Changes to an antibody Fv against a 2Fe-2S ferredoxin-type domain

Target sequence: MVTIHLNGKDYQVNENSDEPLMRQLTSQGAQIVGACGGAGICMTCAFKVIEGEFTEKTDTEEMMDLPENQRLACQCKPKTDGEIELIY

Starting Fv: VH: EVQLVESGGGLVQPGGSLRLSCAASGFDVDKKVIHWVRQAPGKGLEWVAYIMARLGISDYADSVKGRFTISADTSKNTAYLQMNSLRAEDTAVYYCARISKNVSPDSKYSKQYWGQGTLVTVSS VL: DIQMTQSPSSLSASVGDRVTITCRASQDIIIFLAWYQQKPGKAPKLLIYSASTLQSGVPSRFSGSGSGTDFTLTISSLQPEDFATYYCQQYFTIPLTFGQGTKVEIK

A model of the two together, with the target as the first chain:
Amino acid sequence: MVTIHLNGKDYQVNENSDEPLMRQLTSQGAQIVGACGGAGICMTCAFKVIEGEFTEKTDTEEMMDLPENQRLACQCKPKTDGEIELIY
Amino acid sequence: EVQLVESGGGLVQPGGSLRLSCAASGFDVDKKVIHWVRQAPGKGLEWVAYIMARLGISDYADSVKGRFTISADTSKNTAYLQMNSLRAEDTAVYYCARISKNVSPDSKYSKQYWGQGTLVTVSS
Amino acid sequence: DIQMTQSPSSLSASVGDRVTITCRASQDIIIFLAWYQQKPGKAPKLLIYSASTLQSGVPSRFSGSGSGTDFTLTISSLQPEDFATYYCQQYFTIPLTFGQGTKVEIK
């Protein structure tokens, strides 16, 4: 388990789970919009990495022209404790 | 230099078919999202379709679903729009574009590249 | 599908005028809205994304504001090169949709 800080709250995330970051955060009540249902073709789950390490960018993320400090919560998992910020 | 060039437009009768090409240079067509956007003469912009060729994912506007097919050929670095069962309302300039789904305040990640368009006229 | 409604459909203005164009989404799109400029015979050019972020190389007289359903493009002092058609476009979800356009003409 690692701790992810988002919007002044801490969430416990299982870095060894098959579930992506978005699902783990929303199941604990985080308000993340996933308009495409986690397919990675929208940007509603996009976030900035403030601190921490995450799994490698997926092919989906590479195709979306994301900045180096941005990820899609539906496409990644944390590897360490971290802090993130939604782009909106 | 990133460049997109459309071709294959022309005059076609209702019910006919046409294939548009979008030749890409300066990037690999299977590594970026490619869109088709059309504009009827004197009218506004209408999104038509996208493809994420490396992932085998595509989707269409309802107005063309079932009649149009978007595809890509990586060996030619070209995307295609196959248009079947054409109607008069499909008359438009068709653009292909590499459109970022703009999520960052850093403008270098929001760059868009558009072709100059190819005209399709569907008329008796 | 998300409908995007622009107002006005056209306007006439003089060089130096402040021009305001509005765009309304049929549902909440947060900040996932772009503004484009299009001149005759040319492809659209991105001006603003994320509702208020100015694209690189776009003059600072262009600004965008709003969130949720109501958005505004403002040209603070209209220049001769700004006579064009302007489109808003949501990218919250597929299908991507554009407003019907606002034509800005010289008075």

The target was a 2Fe-2S ferredoxin-type domain-containing protein from Bacteria candidate phyla. All structures and binding effects described here were computed, and none was measured. Residues are numbered sequentially along each chain, without an antibody numbering scheme. Binder residues carry VH or VL, and the rest belong to the target.

The site comprised loop residues from Val33 to Thr44, a helical stretch containing Asp59, Thr60 and Met63, the following loop from Met64 to Glu68, and the C-terminal Ile87 and Tyr88. In the starting design, CDR-H2 lay against the helix and CDR-H3 reached Ile41, Met43, Ile87 and the loop after the helix. VL covered Val33, Ala35, Met43, Thr44 and Tyr88. Salt bridges joined VH Lys32 to Asp65 and VH Arg54 to Asp59. This design was the first lead.

Trial 1. VH Y109F was combined with VL F32L. VH Tyr109, in CDR-H3, had rested on Leu66 and Pro67, and VL Phe32, in CDR-L1, on Met43, Thr44 and Tyr88. The pair was predicted to impair binding. No reliable pose emerged, so new contacts could not be assigned. Losing either the tyrosine hydroxyl or the VL aromatic ring may have mattered.

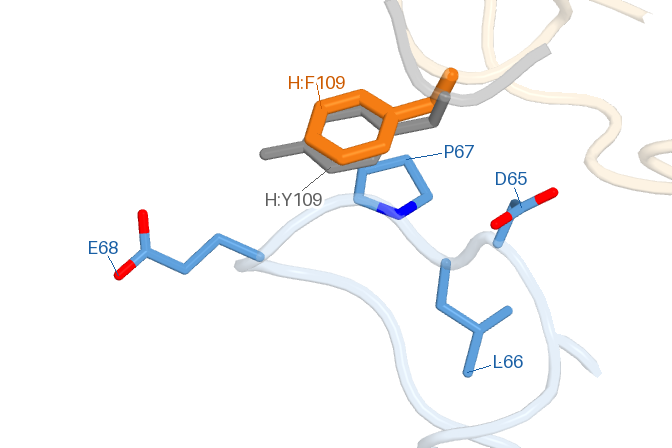
VH Y109F beside target Asp65, Leu66, Pro67 and Glu68, with the old side chain gray, the new one orange and the target's residues blue. These views use one predicted model apiece and draw its polar contacts as dashes; the text goes by what most predictions agree on, which may be fewer bonds.

Trial 2. VH Y109D alone replaced the ring over Leu66 and Pro67 with a short acid. Predicted binding was about level with the current lead, which was retained. The aspartate lay against Asp65, bringing like charges together. However, VH Ser100 gained a hydrogen bond to Asp65 and VH Leu55 reached Asp59, which may have offset the repulsion and the lost packing.

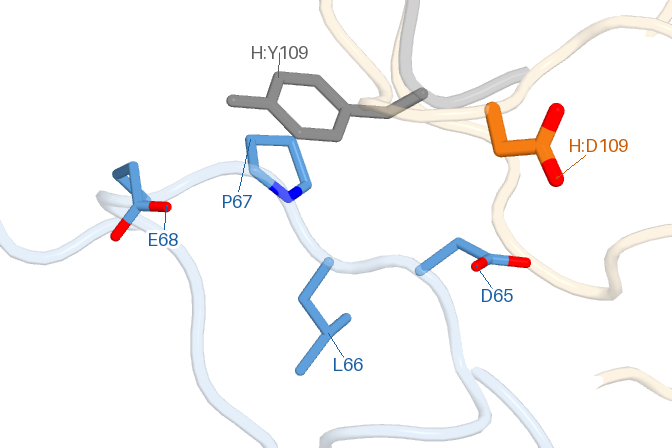
VH Y109D with target Asp65, Leu66, Pro67 and Glu68.

Trial 3. VH R54H and VH Y109W were made together. VH Arg54, in CDR-H2, had leaned on Asp59 and formed a salt bridge with it, while VH Tyr109 covered Leu66 and Pro67. By the model, this variant was far less likely to bind, and its placement was uncertain. Histidine is shorter than arginine and mostly neutral, so it would probably not sustain the salt bridge, but the bulky tryptophan could also have been responsible.

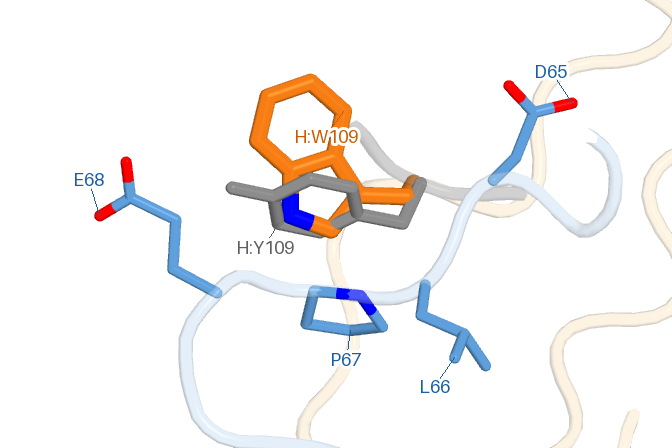
VH Y109W with target Asp65, Leu66, Pro67 and Glu68.

Trial 4. VH L55V shortened a CDR-H2 side chain that had touched Thr60 and Met63 in the helix. The modelled interface improved, and the variant became the current lead. The valine sat against Asp59 and Met63. Elsewhere, VH Val33 met Ile41 and VL Thr93 formed a hydrogen bond to the Ala35 backbone, while VH Lys101 lost its packing against Met64. A smaller nonpolar group may have let the Fv settle more favorably across the site.

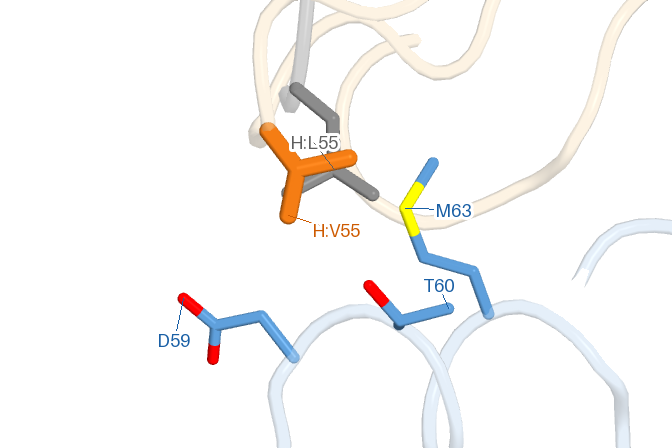
VH L55V with target Asp59, Thr60 and Met63.

Trial 5. VL F32R put a long, positively charged side chain where the phenyl ring had met Met43, Thr44 and Tyr88. The change was predicted to diminish binding sharply, and the model could not place the Fv with confidence. This largely nonpolar patch probably suited a flat ring better than a charge that is costly to remove from water.

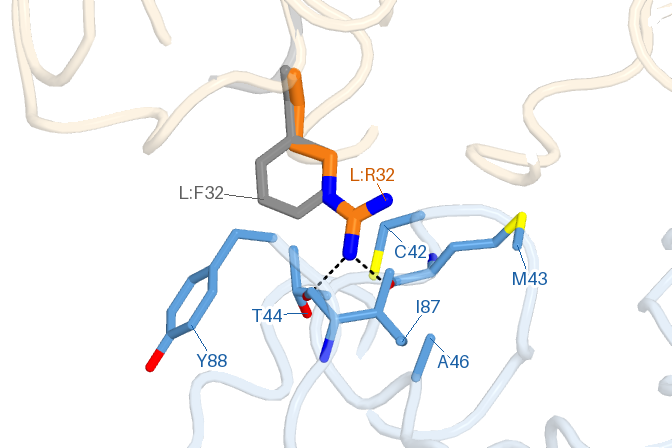
VL F32R with target Cys42, Met43, Thr44, Ile87 and Tyr88.

Trial 6. VH Y50I removed a CDR-H2 ring that lay against Ile41 in the current lead. The modelled interface was about as good as before, and the change was not kept. The isoleucine made no lasting contact with the target. VH Val33 also left Ile41, but VH Ile57 moved onto it, suggesting that neighboring nonpolar residues could share the job of covering it.

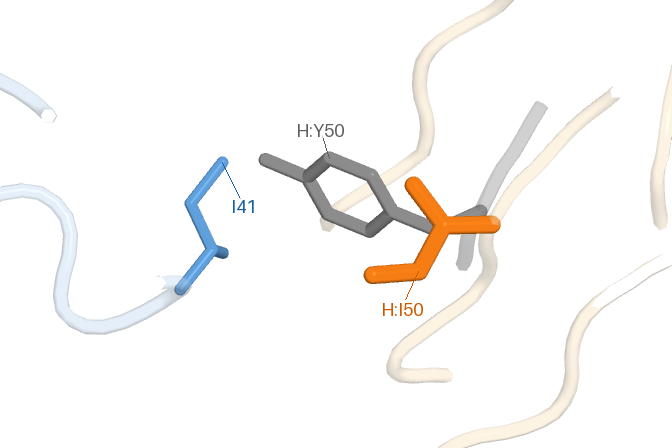
VH Y50I with target Ile41.

Trial 7. VH V55D was paired with VH D106N. VH Val55 had contacted Asp59 and Met63, whereas VH Asp106, in CDR-H3, had no steady partner on the target. A large drop in binding was predicted, with no dependable pose. An acid beside Asp59 and the nonpolar Met63 was a plausible cause, although an effect of the asparagine on CDR-H3 could not be excluded.

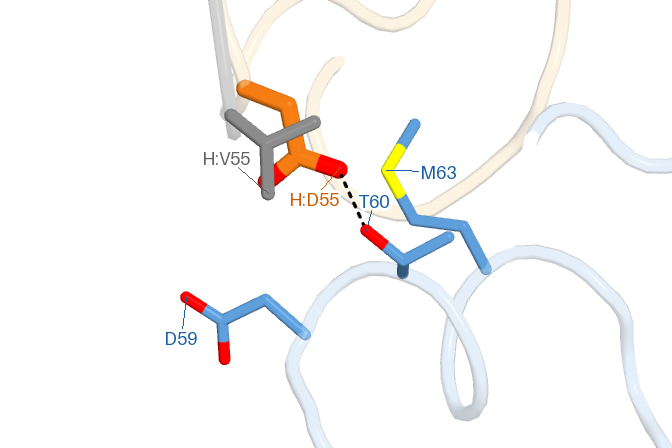
VH V55D with target Asp59, Thr60 and Met63.

Trial 8. VH I57F enlarged a CDR-H2 residue that had only grazed Ala39. Predicted binding was essentially unchanged, so the current lead stayed. The ring brushed Ala39 and Thr60 without settling against either. The position seemed to lie at the rim of the interface, where extra bulk found little to cover.

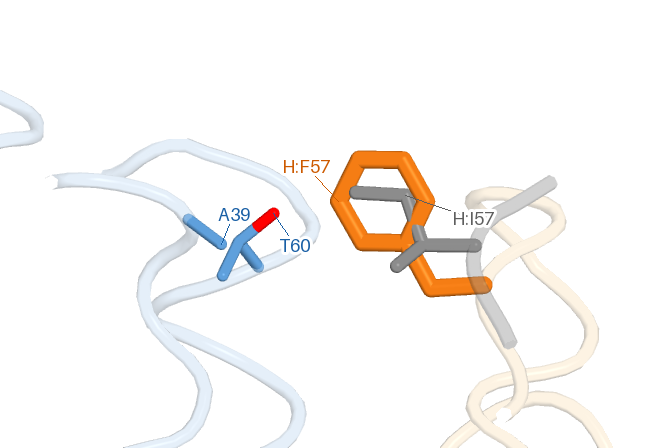
VH I57F with target Ala39 and Thr60.

Trial 9. VH V33I and VH I57V added a carbon at one position and removed one at the other. VH Val33, in CDR-H1, had rested on Ile41, and VH Ile57 had skimmed Ala39. The variant was about as likely to bind as the current lead, by the model, and was set aside. VH Ile33 lightly touched Met63 and Met64, VH Val57 just reached Ile41, and VH Met52 lost its contact with Ile41. The contacts did not explain why this looser packing carried no apparent cost.

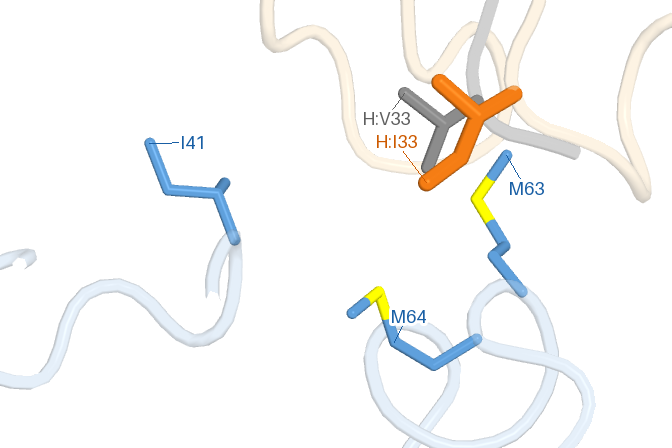
VH V33I with target Ile41, Met63 and Met64.

Trial 10. VH P105A was made with VL I30D. VH Pro105, in CDR-H3, had no persistent target contact, while VL Ile30, in CDR-L1, lay against Tyr88. The pair was predicted to impair binding severely, and no trustworthy pose was found. The aspartate may have spoiled the nonpolar contact with Tyr88, the loss of proline may have loosened CDR-H3, or both.

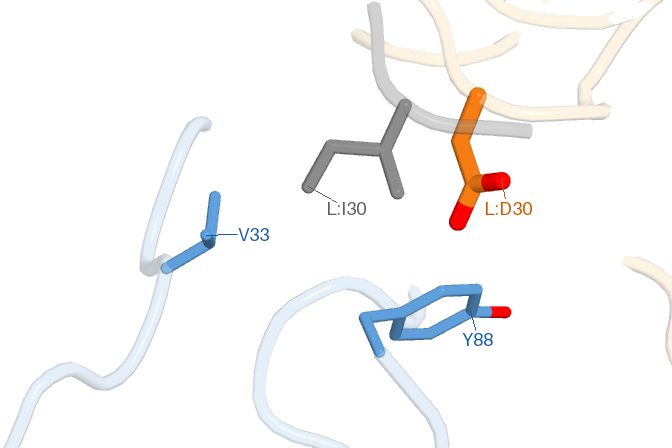
VL I30D with target Val33 and Tyr88.

Trial 11. VH M52L accompanied VL I31Y. VH Met52, in CDR-H2, had spanned Ile41, Thr60 and Met63, and VL Ile31, in CDR-L1, had touched Tyr88. The modelled interface deteriorated greatly, leaving the position of the Fv unresolved. Branched leucine might not fit where flexible methionine did, and tyrosine might crowd Tyr88, but neither change was tried alone.

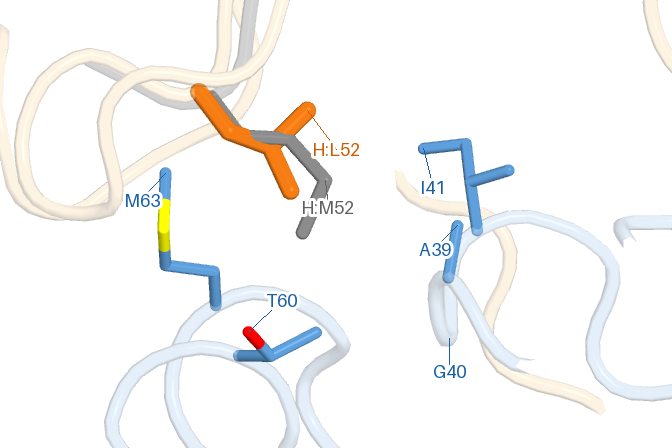
VH M52L with target Ile41, Thr60 and Met63.

Trial 12. VH K101M exchanged a charged CDR-H3 side chain for a neutral one of similar length. In the current lead, the lysine made only glancing contact with Met43 and Met64. The change was predicted to boost binding and was carried forward. The methionine nestled against Cys42 and Met64, and VL Thr93 gained packing against Ala35, although VH Asn102 lost contact with Pro67. These sulfur-containing, nonpolar neighbors probably suited methionine better than a charge with no acidic partner.

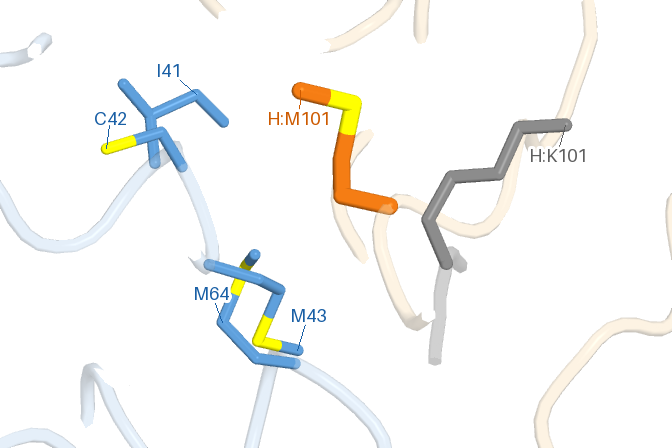
VH K101M with target Ile41, Cys42, Met43 and Met64.

Trial 13. VH Y109N placed a small amide where the tyrosine still covered Leu66 and Pro67. By the model, the variant was less likely to bind than the current lead. The asparagine touched Asp65 instead, so the lost cover over Leu66 and Pro67 was a likely cost. Aspartate had made a similar shift without penalty in trial 2, but on an earlier lead and with added contacts elsewhere.

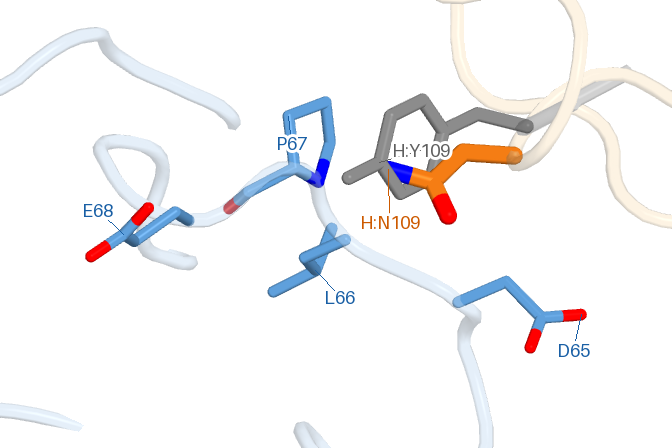
VH Y109N with target Asp65, Leu66, Pro67 and Glu68.

Trial 14. VH Y109V offered a small nonpolar group in place of the same ring on Leu66 and Pro67. The modelled interface deteriorated, and the tyrosine was kept. The valine had no stable contact with the target. VH Ser104 gained a hydrogen bond to Gln70, while VL Thr93 lost its packing against Ala35. Valine was probably too short to reach the loop, and the new hydrogen bond apparently did not make up for that.

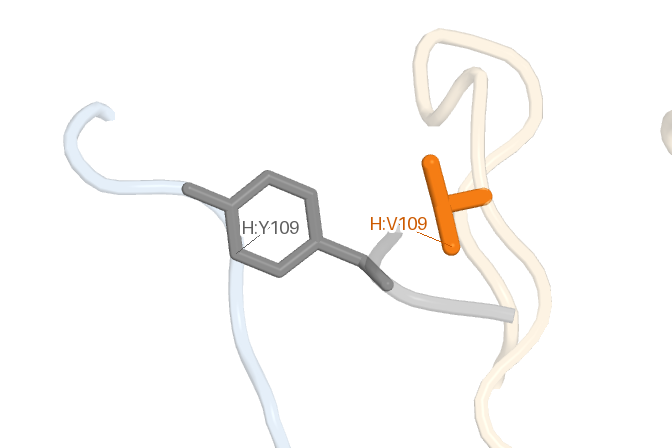
VH Y109V, shown with the old binder laid onto the new pose and no target residue near enough to draw.

Trial 15. VH I57A was combined with VH S107P. VH Ile57 had lain just within reach of Ala39, and VH Ser107, in CDR-H3, had no regular target contact. The pair was predicted to improve binding and became the current lead. Neither new residue held a contact with the target, but VH Met52 gained one with Met64, and VH Val55 settled against Met63, as it had in trial 4. The benefit was presumably indirect: proline may have stiffened CDR-H3, or alanine may have given CDR-H2 room to adjust. Their contributions could not be separated.

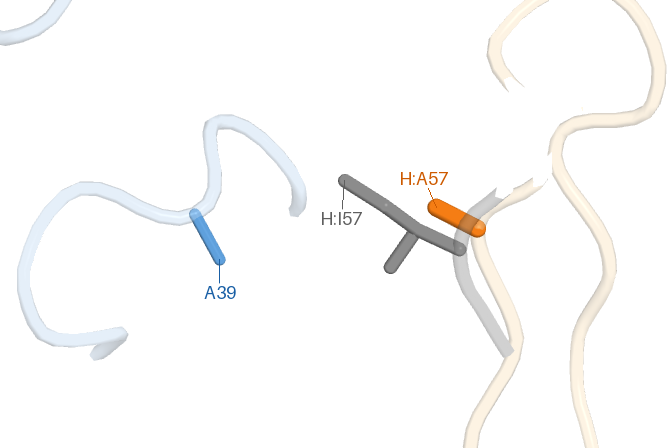
VH I57A with target Ala39.

The best design overall carried VH L55V, I57A, K101M and S107P, with VL unchanged. It was far more likely to bind than the starting design, by the model, and its interface was predicted with confidence.

Final Fv: VH: EVQLVESGGGLVQPGGSLRLSCAASGFDVDKKVIHWVRQAPGKGLEWVAYIMARVGASDYADSVKGRFTISADTSKNTAYLQMNSLRAEDTAVYYCARISMNVSPDPKYSKQYWGQGTLVTVSS VL: DIQMTQSPSSLSASVGDRVTITCRASQDIIIFLAWYQQKPGKAPKLLIYSASTLQSGVPSRFSGSGSGTDFTLTISSLQPEDFATYYCQQYFTIPLTFGQGTKVEIK

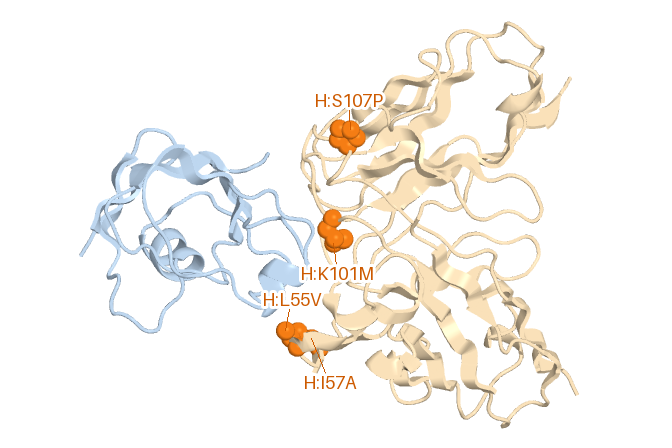
The whole final complex, with the target pale blue, the binder pale orange and the side chains that differ from the start as orange spheres.

For this target, the predictions favored broad nonpolar cover, with positive charges placed opposite the acids. VH Val33, Tyr50 and Met52 and VL Ile94 gathered around Ile41, and VH Met52 also reached Thr60, Met63 and Met64. The clearest preferences were a compact valine at VH 55 against the helix and a neutral methionine at VH 101 against Cys42 and Met64. VH Lys32 and Arg54 retained their salt bridges to Asp65 and Asp59, though neither was tested alone. In CDR-H3, VH Asn102 hydrogen-bonded to Gln70, VH Val103 met Ile87, and no replacement bettered VH Tyr109 over Leu66 and Pro67. On the other side, VL Phe32 covered Met43, Thr44 and Tyr88, VL Ile30 and Ile31 flanked Tyr88, and VL Phe92 and Thr93 held the region around Ala35.

The predictions left room for variation at VH 33, 50 and 57, and favored alanine at VH 57 together with proline at VH 107. They argued against arginine at VL 32 and against asparagine or valine at VH 109. Acids at VH 55 or VL 30, histidine at VH 54, leucine at VH 52 and tyrosine at VL 31 also looked best avoided, with less certainty because each was tried only alongside another change.